Substitutions in a nanobody against a Flavobacteriaceae antitoxin domain

The target is an antitoxin Xre/MbcA/ParS-like toxin-binding domain-containing protein from Flavobacteriaceae.

Target sequence: MQDLKKELIDLKKYGESVFEDKTNFEKWLKTKSKALGGITPESLLNSARGIQKVMDALGRIEHGILA

Starting nanobody, numbered sequentially along the chain: QVQLQESGGGLVQAGGSLRLSCAASGSILGSLLTGWYRQAPGKQRELLASIILFNATDYADSVKDRFTISRDNAKNTVYLQINSLKPEDTAVYYCNSLTEEENDDLEDYWGQGTQVTVSS

Folding the sequences together gives this model.
Amino acid sequence: MQDLKKELIDLKKYGESVFEDKTNFEKWLKTKSKALGGITPESLLNSARGIQKVMDALGRIEHGILA
Amino acid sequence: QVQLQESGGGLVQAGGSLRLSCAASGSILGSLLTGWYRQAPGKQRELLASIILFNATDYADSVKDRFTISRDNAKNTVYLQINSLKPEDTAVYYCNSLTEEENDDLEDYWGQGTQVTVSS
């Protein structure tokens, strides 16, 4: 089992920065995303690969590509 | 500031079950990750199960069909149900929470541990 603490810390900091609001970021994490195939971003956070997919989705939002 | 206290350990026969509790003095709803670890004498501490943010859970392969992590938000408590126990599960079990402080820093909190001893 991977210890994902560092990856999750990085994700939280980046996601809150992208949304500029902790509440809006948390709402996004709980909401099914078409860009992720109709699943919630939160459901991907139990693996390094899943965290990277969520990081990539945040990058698209930051650069103006809606997820 | 979060203080964590584990309970529910003890001596149990092989094949038995226990429910471990991790009571928190502060809210764990803001926790990024809450997890259960164990450490047997002479071994490294190992991560067994975690709750990530709101609902995502993960388990070590060695325990994934026997252990279940859960959280009761009203009681501010995280549980580990440990079933079909084997002597090799004998260890001190610790809960851990990565939690945001009032100044937005993430802090890593540990309980004191609860002993689980499984007799053959």

Every structure and every outcome described here is computed, not measured.

What does Asp108Trp do in the binder's CDR3? The predicted effect is strongly negative. Asp108 forms a salt bridge with Lys5 on a target helix, and the tryptophan variant cannot be placed on the target with confidence. Losing the charge pair, adding a bulky ring, or both could be responsible.

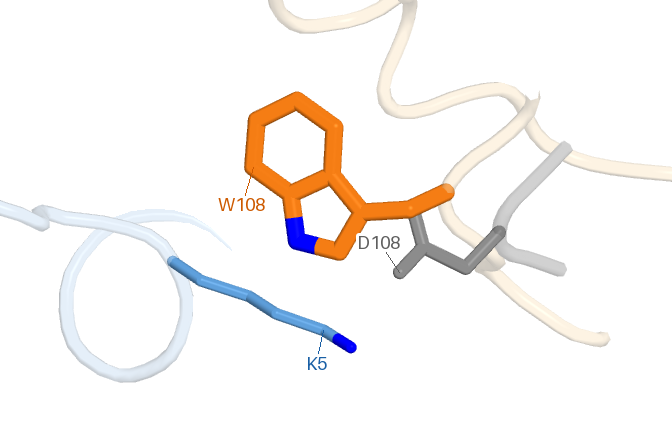
Asp108Trp beside target Lys5, with the old side chain gray, the new one orange and target residues blue. Each close-up shows one of several predicted models, with close polar atoms joined by dashes; only those that persist from model to model count as bonds in the text.

How does Asn96Leu, also in CDR3, compare with the starting design? It comes out behind in the prediction. Asn96 hydrogen-bonds to the same target Lys5, which a leucine side chain cannot do, and the variant has no reliable pose. The lysine's charged tip seems to favor polar partners.

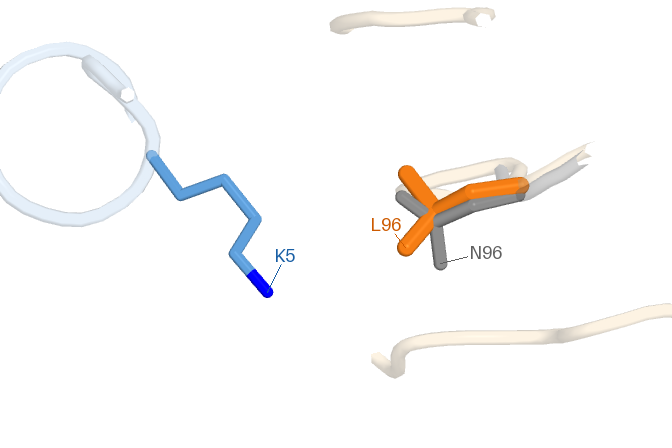
Asn96Leu near target Lys5.

Does Tyr59Phe in CDR2 make a difference? The prediction is essentially unchanged. Either ring only grazes Met1 at the target's N-terminus, so the hydroxyl appears to matter little. Binder Glu100 gains a contact with target Lys12, but the starting design remains the running best.

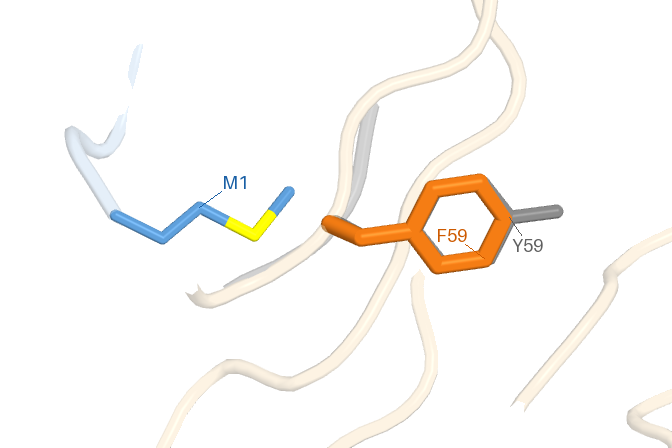
Tyr59Phe near target Met1.

What follows from Ala56Leu in CDR2? This variant comes out far ahead in the prediction. Alanine touches only target Glu42, whereas leucine also reaches Ser43, Leu45 and Asn46, where a helix gives way to a loop. Binder Phe54 gains contact with target Leu29, although binder Thr57 loses its backbone hydrogen bond to Asn46. The larger nonpolar side chain probably covers surface that alanine leaves open. This becomes the running best, and Leu56 is carried forward.

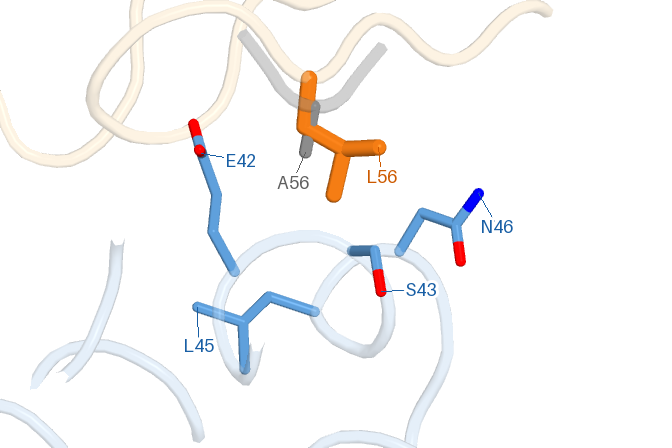
Ala56Leu with target Glu42, Ser43, Leu45 and Asn46.

How does Asp104Glu in CDR3 fare? It is about level with the running best in the prediction and is not kept. Asp104 forms a salt bridge with target Lys22, while the longer glutamate makes no consistent contact. That bridge appears dispensable, perhaps because binder Glu100 also pairs with Lys22.

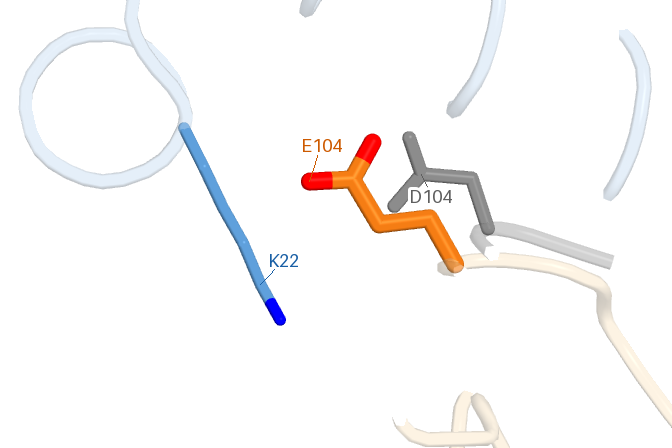
Asp104Glu near target Lys22.

What happens when Leu56Arg and Asp58Ser are combined in CDR2? The predicted effect is negative and large. Leu56 covers the target patch from Glu42 to Asn46, and Asp58 lies against target Met1 and Asn46, but the variant finds no dependable pose. A long, charged arginine may fit poorly despite the nearby glutamate, though its effect cannot be separated from that of the serine.

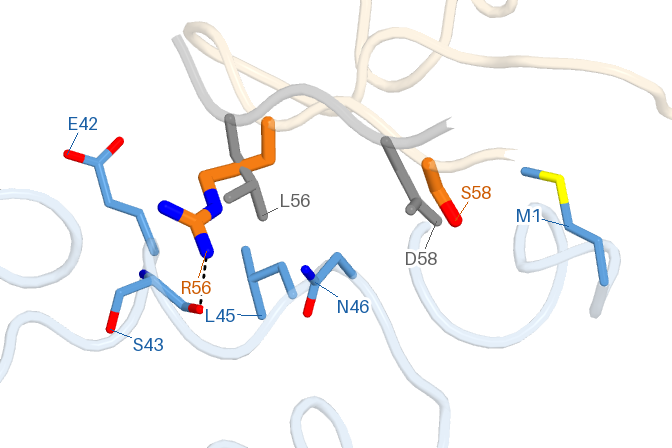
Leu56Arg and Asp58Ser with target Met1, Glu42, Ser43, Leu45 and Asn46.

Where do Phe54Tyr and Asn55Asp leave the design? The pair falls behind in the prediction. Tyrosine keeps the CDR2 phenylalanine's contacts with target Glu26, Lys30 and Glu42, including the backbone hydrogen bond to Glu42, but loses Leu29. Asp55 gives up the asparagine's backbone hydrogen bond to Glu42 and puts a negative charge near it. Binder Leu32 also loses target Ile9, while binder Asp108 adds packing against Lys5. Charge repulsion and the lost nonpolar contacts could both contribute.

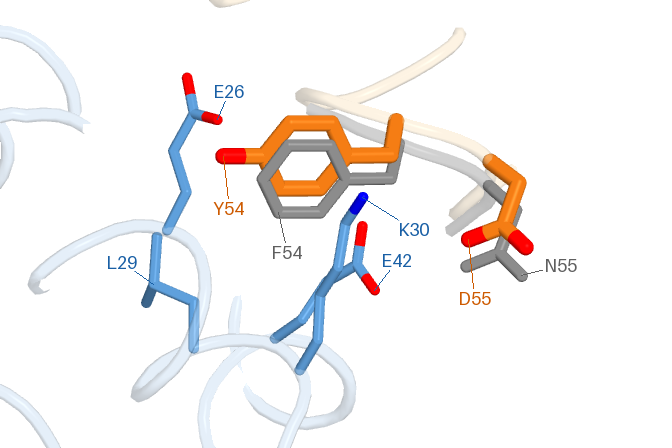
Phe54Tyr and Asn55Asp with target Glu26, Leu29, Lys30 and Glu42.

What is the result of Leu32Ile with Leu33Val in CDR1? The predicted effect is neutral, and neither is kept. Position 32 retains Leu8 and Lys12 on the target helix but loses Ile9, while position 33 retains Leu8 and loses Lys5. Both side chains remain nonpolar and still meet Leu8, which may be enough.

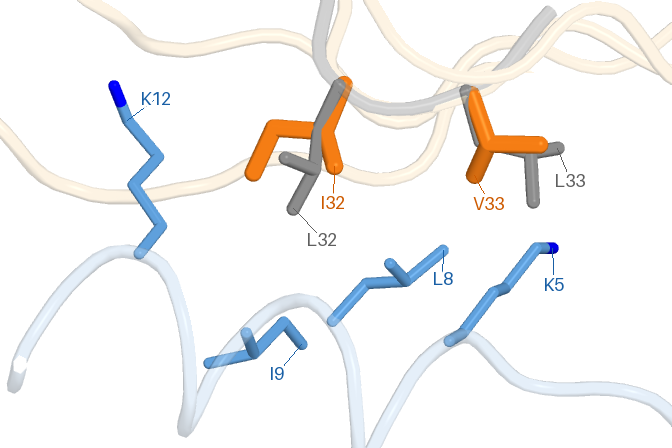
Leu32Ile and Leu33Val with target Lys5, Leu8, Ile9 and Lys12.

And if Leu32Ile is paired with Asp58Thr? Here the predicted effect is negative. Ile32 keeps all of leucine's target partners, Leu8, Ile9 and Lys12. Thr58 holds target Asn46 but loses Met1, and binder Ile52 loses Asn46. The lost contacts point toward the threonine, although neither substitution is tested alone.

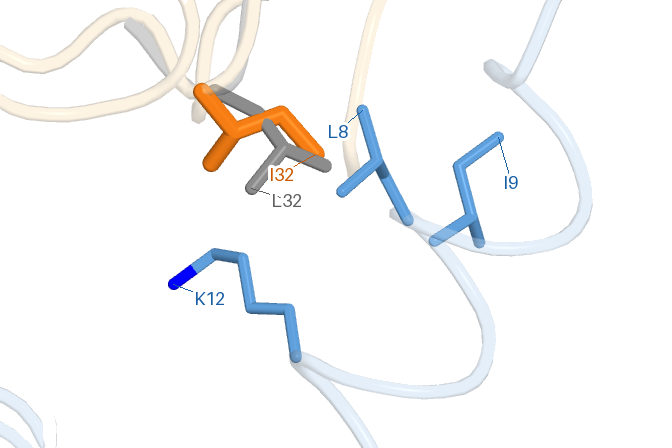
Leu32Ile with target Leu8, Ile9 and Lys12.

How do Asp58Val and Glu100Asp perform together? They leave the prediction about where it was and are not kept. Valine preserves the contacts with target Met1 and Asn46, suggesting that position 58 needs no charge. In CDR3, Asp100 reproduces the glutamate's salt bridges to target Lys12 and Lys22, as well as its proximity to the like-charged Glu16. Binder Ile52 again loses Asn46, so that loss need not be costly.

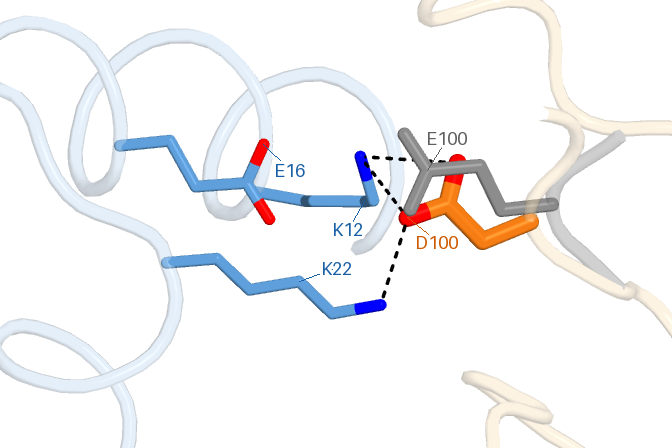
Glu100Asp with target Lys12, Glu16 and Lys22.

What comes of Ile52Tyr together with Asn96Tyr? The prediction puts this variant far behind. Ile52 in CDR2 nestles against target Leu8, Leu45 and Asn46, and Asn96 hydrogen-bonds to target Lys5. With both tyrosines, no trustworthy pose emerges. The rings may crowd these sites, and replacing Asn96 is already unfavorable with leucine, but either substitution could account for the result.

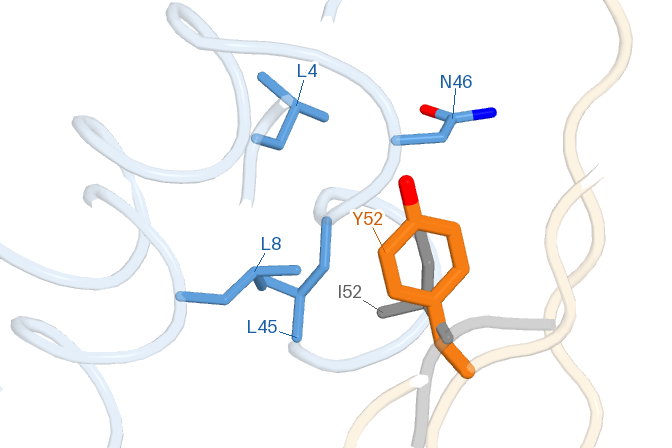
Ile52Tyr, laid onto the earlier design's pose, with target Leu4, Leu8, Leu45 and Asn46.

What does Phe54Lys do on its own? Its predicted effect is negative. Phenylalanine lies against target Glu26, Leu29, Lys30 and Glu42, whereas lysine keeps no stable contact despite the two glutamates. Binder Leu32 also loses target Ile9, Asn55 loses its backbone hydrogen bond to Glu42, and Asp58 loses Asn46. The nonpolar ring likely anchors CDR2 against the leucine and the hydrocarbon portions of the charged side chains.

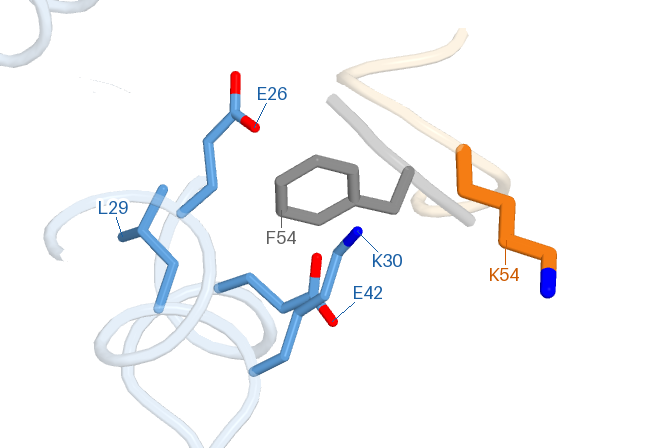
Phe54Lys with target Glu26, Leu29, Lys30 and Glu42.

How does the design respond to Leu32Glu? It drops far behind in the prediction. Leu32 rests on target Leu8, Ile9 and Lys12, and the glutamate variant yields no convincing pose. Although glutamate could in principle pair with Lys12, pressing a charge against two nonpolar residues probably costs more than it returns.

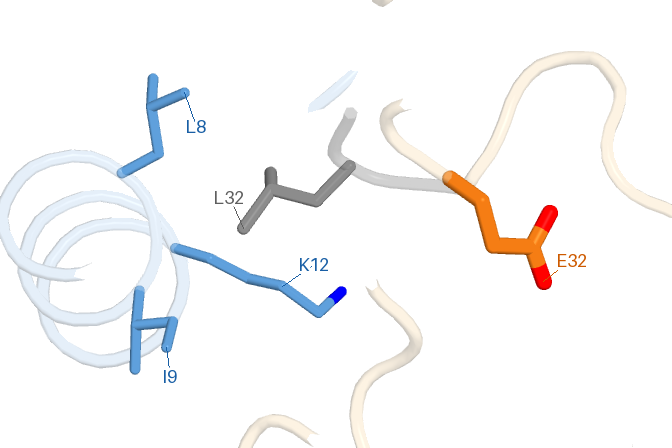
Leu32Glu, laid onto the earlier design's pose, with target Leu8, Ile9 and Lys12.

What about Leu56Phe combined with Tyr59Phe? The predicted effect is sharply negative. Leu56 fits against target Glu42, Ser43, Leu45 and Asn46, and Tyr59 merely brushes Met1, but the variant's placement is uncertain. Since Tyr59Phe alone is neutral in the starting design, Phe56 is the likelier cause. Its rigid ring may be too large for a site that suits leucine.

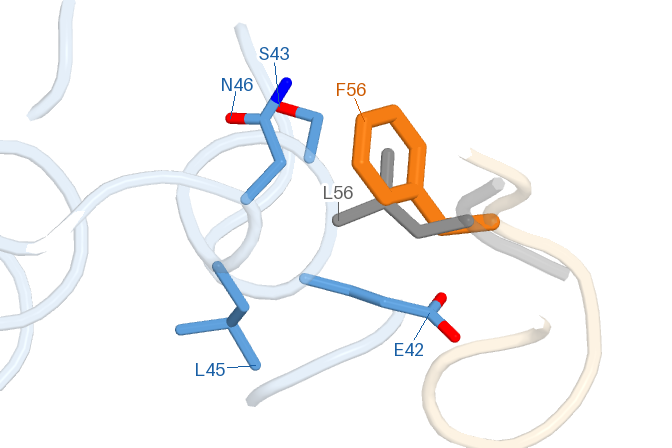
Leu56Phe with target Glu42, Ser43, Leu45 and Asn46.

How do Asn55Leu and Leu106Met compare with the running best? They come out behind in the prediction. Leu55 keeps the backbone hydrogen bond to target Glu42, and Met106 in CDR3 keeps the leucine's contacts with target Ile9 and Lys12. Binder Asp108 even adds packing against Lys5, so the contacts do not explain the decline.

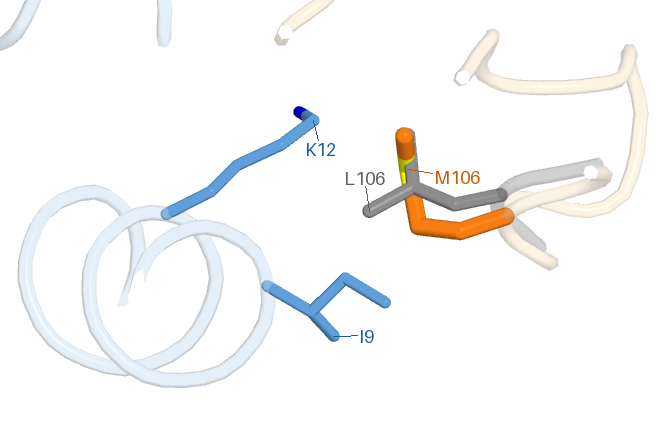
Leu106Met with target Ile9 and Lys12.

What is the effect of Asp58Asn with Leu106Val? The predicted effect is positive. Asn58 meets target Met1 and Asn46 as aspartate does, and Val106 meets target Ile9 and Lys12 as leucine does. Binder Asp108 gains packing against Lys5, but that also occurs in variants that fall behind. Removing a charge or shortening a side chain may help, though the contacts do not show which. Both substitutions are kept in the new running best.

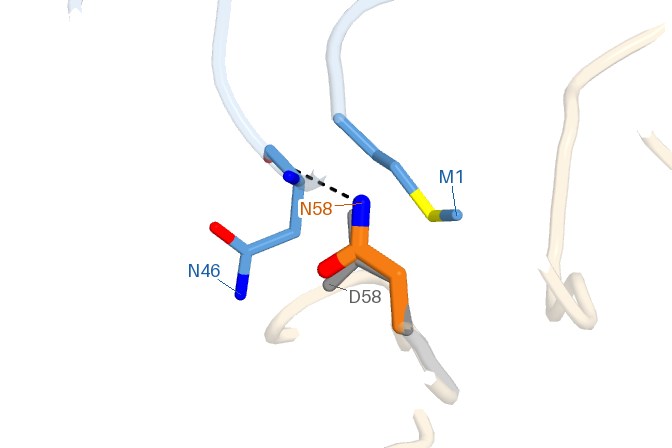
Asp58Asn with target Met1 and Asn46.

The best design overall carries Ala56Leu, Asp58Asn and Leu106Val. It comes out far ahead of the starting nanobody in the prediction, and its interface is modelled with moderate confidence.

Final sequence: QVQLQESGGGLVQAGGSLRLSCAASGSILGSLLTGWYRQAPGKQRELLASIILFNLTNYADSVKDRFTISRDNAKNTVYLQINSLKPEDTAVYYCNSLTEEENDDVEDYWGQGTQVTVSS

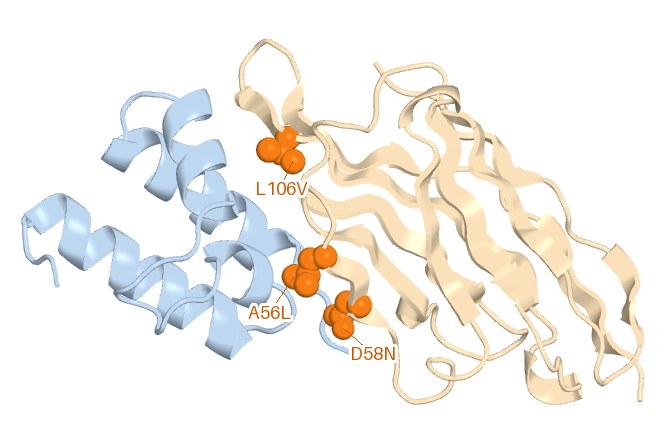
The final complex, with the target pale blue, the binder pale orange and the side chains that differ from the start shown as orange spheres.

For this target, the predictions favor nonpolar coverage of two patches. On the first, binder positions 32, 33 and 106 present aliphatic side chains to the helix bearing Leu8 and Ile9. On the second, binder Leu56 covers Glu42, Ser43, Leu45 and Asn46, the clearest gain from a single substitution, while Phe54 extends to Leu29. Binder Ile52 links the two patches.

The target's lysines are best met by polar partners: binder Asp108 and Asn96 for Lys5, and an acid at position 100 for Lys12 and Lys22. Position 58, facing target Met1 and Asn46, can be uncharged, with asparagine in the best design, and the salt bridge from position 104 appears optional.

The predictions argue against glutamate at binder position 32, lysine at 54, leucine at 96 and tryptophan at 108. Less certainly, because these appear only in pairs, they also disfavor arginine or phenylalanine at 56, tyrosine at 52, 54 or 96, and replacing Asn55, notably with an acid next to target Glu42.